# Designing a minibinder for a DUF721 protein

Our target was a DUF721 domain-containing protein from Candidatus Falkowbacteria. The site was largely helical, combining greasy side chains with charged ones, and the binder was a 66-residue, three-helix minibinder. Every complex here was modelled, and every binding outcome is a prediction drawn from those models.

Target sequence: MIYMQLFSDILSKYVKKTGLMKSVEASMVVEFVNSWFVAEWGEMMKTEAKAMSLKNDLLTIACMSSVAANEIKLREKLLLVTVNEKFGENTITHIKFML

Starting binder: SEDALERLARRLRTPEEFAILGRILTRALQAQGVPPEDIREAIVDLMRWAEENKGIDYDEIARLLQ

The two are predicted to dock like this:
């Protein structure tokens, strides 16, 4: 039985720099969180909050107001559970809010 | 052991998720100076991998990347 080629092996043809794959994973998490904001609060949330980066396990969220930050904080456990179920345990353990 | 990107790809389930991955990969490869033709081949390989390994519609990913 032959397993399909690993996804990373396919990409090694095009990528020589180490660390690309970690940065792609972090960007996927950030995009997922931004989509989650829209799913939870609708399109208007695009102008109220934006996940900016994931550095190790610290997610940084830029908020346009303390109201937006507080709304996200009220659902913080749900966000963490949702992300960590999708991307693996301990993907996000801390959130930094920037106003 | 399996790298982080391989674990991620295994968890993706929808054409939309693979399209997002394709966009992110495109930007990352552009930033590394990869020629546009090679980037296009990488995206074709991504879509083909998704179809062969996940049963995800190649053409739907392609449509979302337009």
């Amino acid at each position: 039985m032959i397993y399909m080629q690993l996804f990373s092996d396919i990409l090694s043809k095009y990528v020589k720099k180490t660390g690309l794959m970690k940065s792609v994973e972090a960007s996927m998490v950030v995009e997922f969180v931004n989509s989650w904001f829209v799913a939870e609060w609708g399109e208007m949330m695009k102008t109220e909050a934006k996940a900016m980066s994931l550095k190790n396990d610290l997610l940084t969220i830029a908020c346009m107001s303390s109201v937006a930050a507080n709304e996200i904080k009220l659902r913080e456990k749900l966000l963490l559970v949702t992300v960590n179920e999708k991307f693996g345990e301990n993907t996000i353990t801390h959130i930094k809010f920037m106003l | 052991s399996e790298d982080a990107l391989e674990r991620l790809a295994r968890r993706l389930r929808t054409p939309e998720e693979f399209a997002i991955l394709g966009r992110i990969l495109t930007r990352a490869l552009q930033a590394q100076g990869v020629p546009p033709e090679d980037i296009r081949e990488a995206i074709v390989d991504l879509m083909r991998w998704a179809e062969e390994n996940k049963g995800i519609d190649y053409d739907e990913i392609a449509r979302l990347l337009q």

At the outset, binder helix 1 lay against target Phe7, Met21 and Phe87, helix 2 covered Leu20, Val24 and Met28, and helix 3 met Ile10 and Tyr14. Each candidate was built from, and compared with, the best design so far, which we will call the reference.

## 1. Candidate A4P, I39V

Together, A4P and I39V were predicted to be neutral. In helix 1, binder Ala4 had only grazed target Glu25, whereas proline rested against both Lys22 and Glu25. Binder Arg7 also gained a salt bridge to Glu25, while position 39 made no lasting contact either way. The added contacts brought no clear benefit, and the reference stayed.

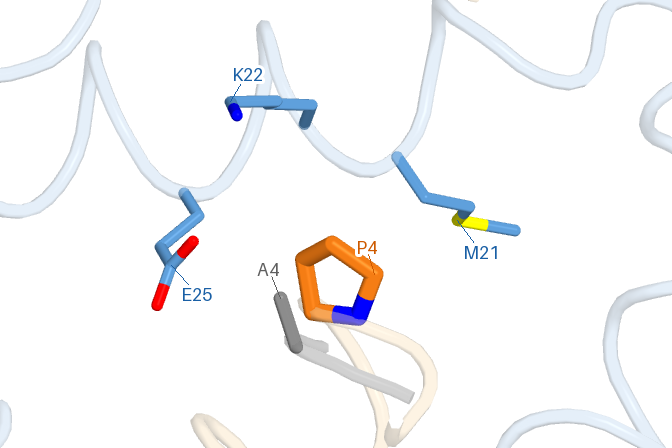
A4P beside target Met21, Lys22 and Glu25, with the old side chain gray, the new one orange and target residues blue. These views use one predicted model apiece and draw its polar contacts as dashes; the text follows the consensus of the predictions, so the two can differ.

## 2. Candidate L5M, A9W, R11D, I24F

With L5M, A9W, R11D and I24F, we expected a much weaker binder. Binder Leu5 and Ala9 had touched target Phe7, Arg11 had hydrogen-bonded near Lys86, and Ile24 had sat against Val24, Ser27 and Met28. No reliable complex emerged. The aromatic rings may have crowded the interface, though the charge reversal at 11 was also suspect.

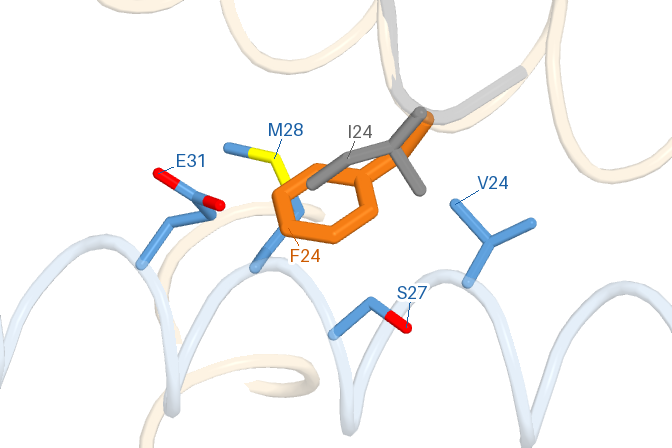
I24F overlaid on the reference pose, near target Val24, Ser27, Met28 and Glu31.

## 3. Candidate A4G, L12P, I20A, L46K

The swaps A4G, L12P, I20A and L46K were predicted to be strongly deleterious. Binder Leu12 and Ile20 had covered target Met28, and Leu46 had met Phe7. The new placement was uncertain, but trimming that cover and bringing a charge toward an aromatic ring could both have been costly.

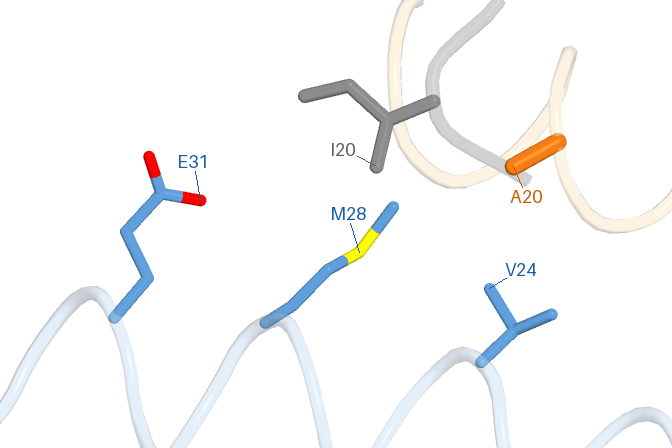
I20A with target Val24, Met28 and Glu31.

## 4. Candidate E17D, L25M

Pairing E17D with L25M gave an expected weaker binder. In helix 2, binder Glu17 had formed a salt bridge with target Lys86, and Leu25 had touched Leu11. Aspartate keeps the charge but has less reach, which might have strained the bridge. The model was too uncertain to check this.

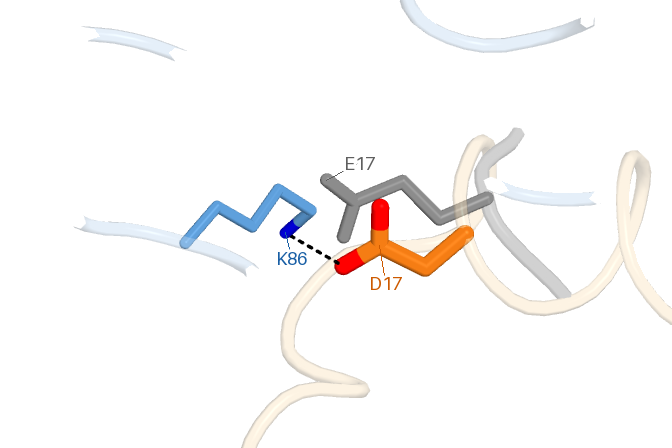
E17D and target Lys86.

## 5. Candidate R27K, L29N

For R27K and L29N, the prediction was a much weaker binder, with no dependable binding geometry. Binder Arg27 had lacked a stable target partner, and Leu29 had merely brushed Tyr14, Val15 and Leu20. Such light contacts hardly explained the loss. Perhaps asparagine, polar and poorly suited to helices, unsettled the binder's own fold.

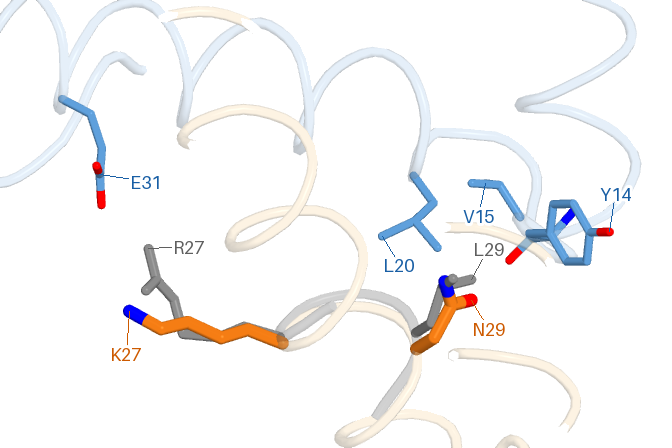
L29N and R27K near target Tyr14, Val15, Leu20 and Glu31.

## 6. Candidate E17K, L29M, E52P, N53F

The combination of E17K, L29M, E52P and N53F was predicted to be deleterious. Binder position 17 now carried the same charge as its former partner, target Lys86. Proline could also have distorted helix 3, where Glu52 and Asn53 had bordered target Met4. With the complex unresolved, either explanation remained possible.

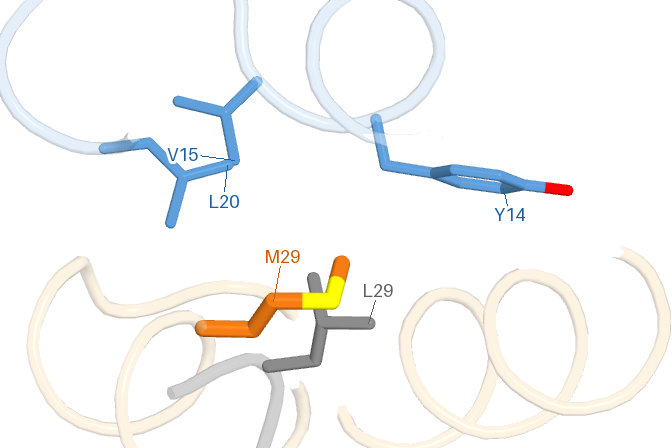
L29M beside target Tyr14, Val15 and Leu20.

## 7. Candidate R13M, L21P, A42F, D45T

Next came R13M, L21P, A42F and D45T, expected to make a far weaker binder. Binder Leu21 had touched both target Phe7 and Met28, while Ala42 and Asp45 had faced Tyr14. No convincing arrangement was found. Proline lacks the backbone hydrogen a helix needs, so it may have disrupted helix 2, and phenylalanine may have crowded Tyr14.

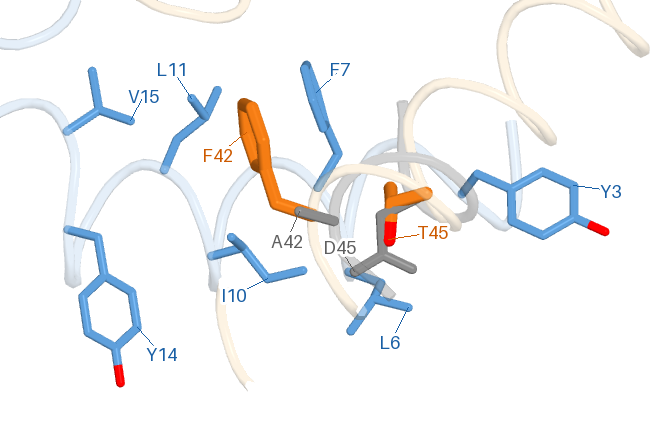
D45T and A42F near target Phe7, Ile10 and Tyr14.

## 8. Candidate E6Y, E17Y, R27H, N53F

A strongly deleterious effect was predicted for E6Y, E17Y, R27H and N53F. Binder Glu6 had hydrogen-bonded to the backbone of target Phe7 and Ser8, and Glu17 had paired with Lys86. Losing both carboxylates to bulky tyrosines plausibly hurt, although the new contacts could not be trusted.

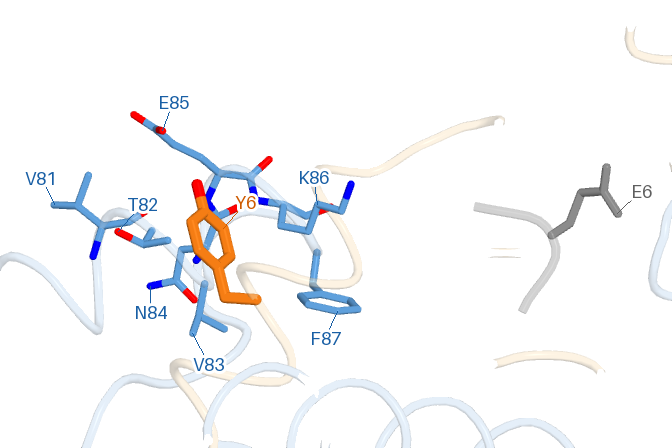
E6Y overlaid on the reference pose, with target Val81 through Phe87.

## 9. Candidate L8M, E17T, I20E, D38S

The candidate carrying L8M, E17T, I20E and D38S was expected to be a weaker binder, and its position on the target was unclear. Binder Leu8 had nestled among target Glu25, Met28 and Phe87. Threonine at 17 could not form the salt bridge, and glutamate at 20 risked repelling target Glu31, which Ile20 had touched.

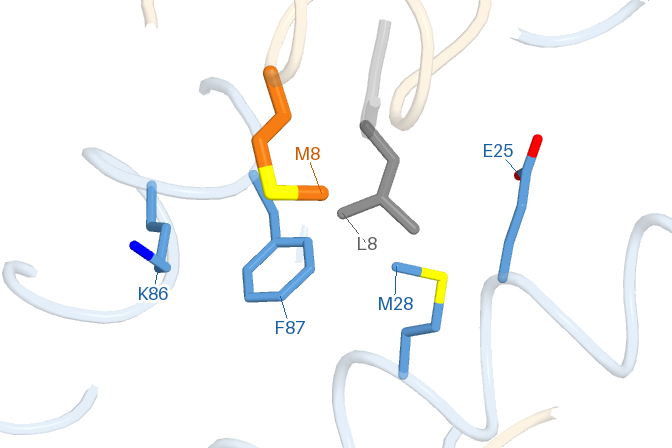
L8M among target Glu25, Met28, Lys86 and Phe87.

## 10. Candidate E17D, L25I

E17D returned alongside L25I, and the pair was predicted to be deleterious, with no reliable docking. The shared aspartate again raised the question of reaching target Lys86. But binder Leu25, which had met target Leu11, changed in both E17D candidates, so we could not separate the effects.

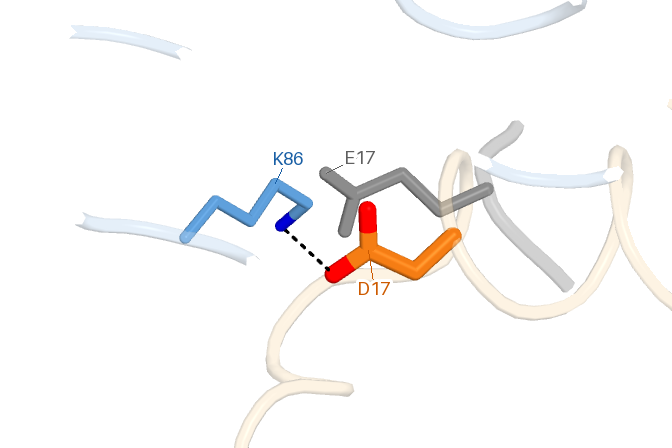
E17D near target Lys86.

## 11. Candidate E17N, I24V

From E17N and I24V, we expected a weaker binder. Asparagine removed the charge facing target Lys86, and valine offered less surface than isoleucine to target Val24, Ser27 and Met28. Both were plausible costs, though the modelled placement was inconclusive.

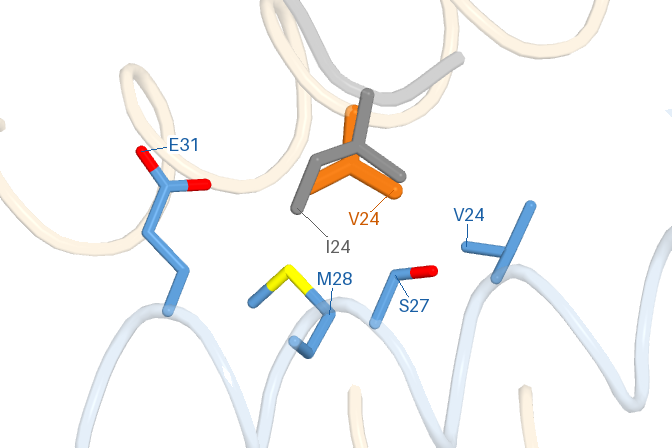
I24V with target Val24, Ser27, Met28 and Glu31.

## 12. Candidate D45A, R48E

D45A with R48E was predicted to be strongly beneficial. In helix 3, binder Asp45 had touched target Ile10 and hydrogen-bonded to Tyr14, while Arg48 had no lasting partner. Now the binder shifted, and both Ala45 and Glu48 lay against target Tyr3.

The effects spread across the interface. Binder Ala4 gained contact with target Met21, Leu5 with Met4, and Leu25 with Phe7, while Glu6 lost its hold on Leu6 and Phe7. In this arrangement, binder Glu52 hydrogen-bonded to Tyr3 and Asp38 to Tyr14.

Why might that help? Alanine is small, favors helices and avoids placing a charge against greasy residues, so it may have allowed a closer fit. Neither swap was tested alone. Both were carried forward in the new reference.

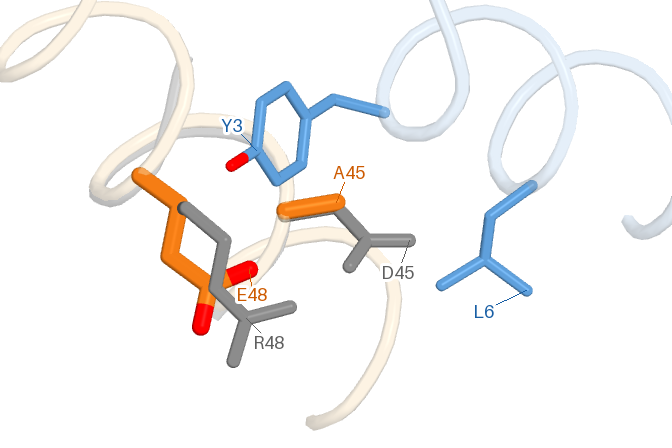
D45A and R48E near target Tyr3 and Leu6, with the earlier binder overlaid on the candidate's pose.

## 13. Candidate L5Q, L12I, E41L, E52L

A much weaker binder was expected from L5Q, L12I, E41L and E52L. Binder Leu5 had joined target Met4, Phe7 and Met21, whereas glutamine met Phe7 and Leu11. Leucine at 52 lost the hydrogen bond to Tyr3 and only skimmed Met1 and Met4. Binder Ile12 still touched Met28, and Leu41 settled against Leu6. The likeliest costs were a polar group in a greasy patch and the lost hold on Tyr3.

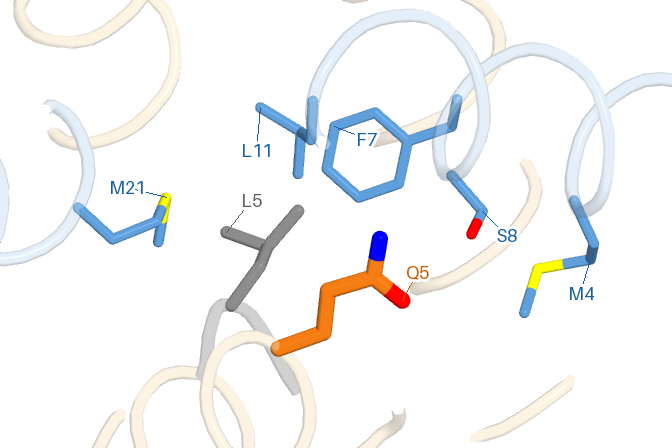
L5Q among target Met4, Phe7, Leu11 and Met21.

## 14. Candidate L8G, L29F, E41P, E52K

Taken together, L8G, L29F, E41P and E52K were predicted to be highly deleterious, leaving no credible complex. Glycine removed the binder side chain lying against target Glu25, Met28 and Phe87, and lysine replaced the glutamate bonded to Tyr3. Glycine and proline might also have destabilized their helices.

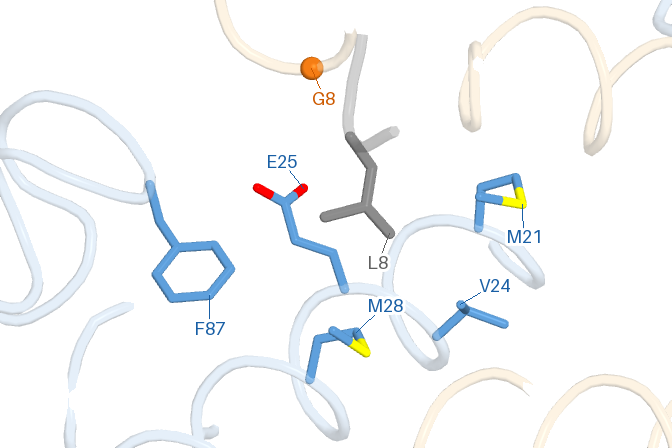
L8G overlaid on the reference pose, near target Glu25, Met28 and Phe87.

## 15. Candidate S1Q, L5I, I20M, D38L

The set S1Q, L5I, I20M and D38L yielded an expected weaker binder. Binder positions 5 and 20 kept their partners, and Gln1 just reached target Met21. Leucine at 38 still touched Tyr14 but lost aspartate's hydrogen bond to it, along with the Ile10 contact. Elsewhere, binder Leu8 left Met28 and Arg11 lost a hydrogen bond to the Lys86 backbone. These losses apparently outweighed a new salt bridge from binder Arg27 to target Glu31.

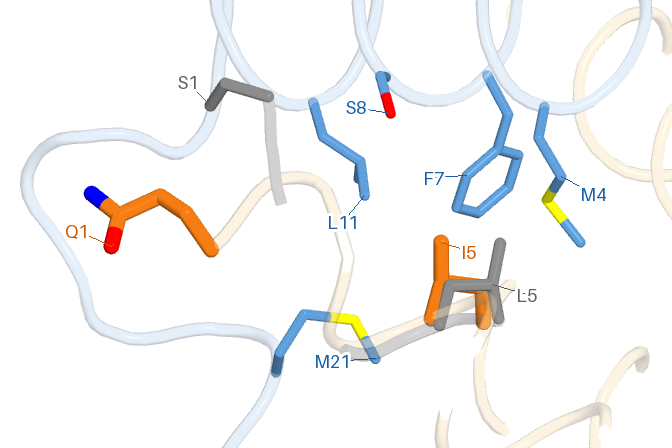
L5I and S1Q near target Met4, Phe7 and Met21.

## 16. Candidate R11K, I20T, Q32E, V44E

The swaps R11K, I20T, Q32E and V44E were predicted to be beneficial. Binder Gln32 had touched target Val15, and glutamate kept that contact while adding a salt bridge to Lys17. At binder position 11, lysine retained the backbone's hydrogen bond to Lys86 and bonded to the Phe87 backbone, where arginine had reached that of Lys86. Binder Thr20 still met Met28 and Glu31, and position 44 stayed clear of the target.

The added charge pair was an appealing explanation, but no candidate isolated it. All four swaps entered the reference.

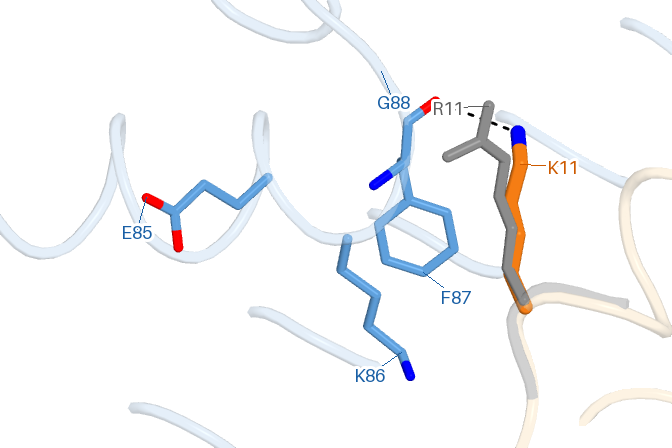
R11K beside target Glu85, Lys86, Phe87 and Gly88.

## 17. Candidate L12A, I24F

For L12A and I24F, the expected result was a far weaker binder, without a trustworthy placement. Binder Leu12 and Ile24 had both pressed against target Met28. Alanine may have left a gap, while phenylalanine may have been too large for the surface by target Val24 and Ser27.

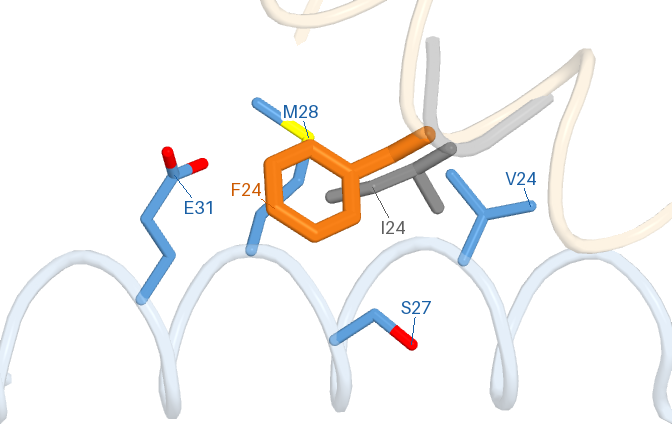
I24F against target Val24, Ser27, Met28 and Glu31.

The best design overall was candidate 16, carrying R11K, I20T, Q32E, V44E, D45A and R48E. It was expected to be a much stronger binder than the start, and its interface was modelled with confidence.

Final binder: SEDALERLARKLRTPEEFATLGRILTRALQAEGVPPEDIREAIEALMEWAEENKGIDYDEIARLLQ

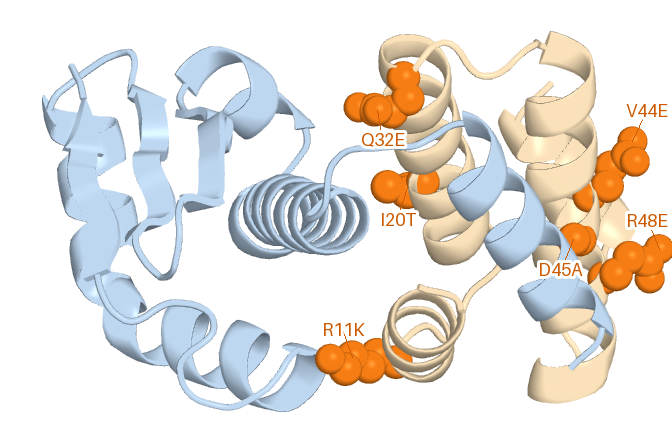
The final complex, with the target pale blue, the binder pale orange and side chains differing from the start as orange spheres.

So what did this target want? The predictions favored aliphatic side chains at the center: binder Leu5 and Leu25 against target Phe7, and Leu8, Leu12, Leu21 and Ile24 around Met28. In helix 3, they favored a small Ala45 together with Glu48, lying with Trp49 against target Tyr3.

Around that center, the preferred design placed acidic groups by specific partners: binder Glu17 with target Lys86, Glu32 with Lys17, Asp38 with Tyr14 and Glu52 with Tyr3. Binder Lys11 held the Phe87 backbone.

The predictions argued against prolines within helices 2 and 3, aromatic bulk at binder position 24, polar or tiny replacements for the central leucines, and replacing Glu17. Because every swap came with others, these preferences remained inferences from combinations.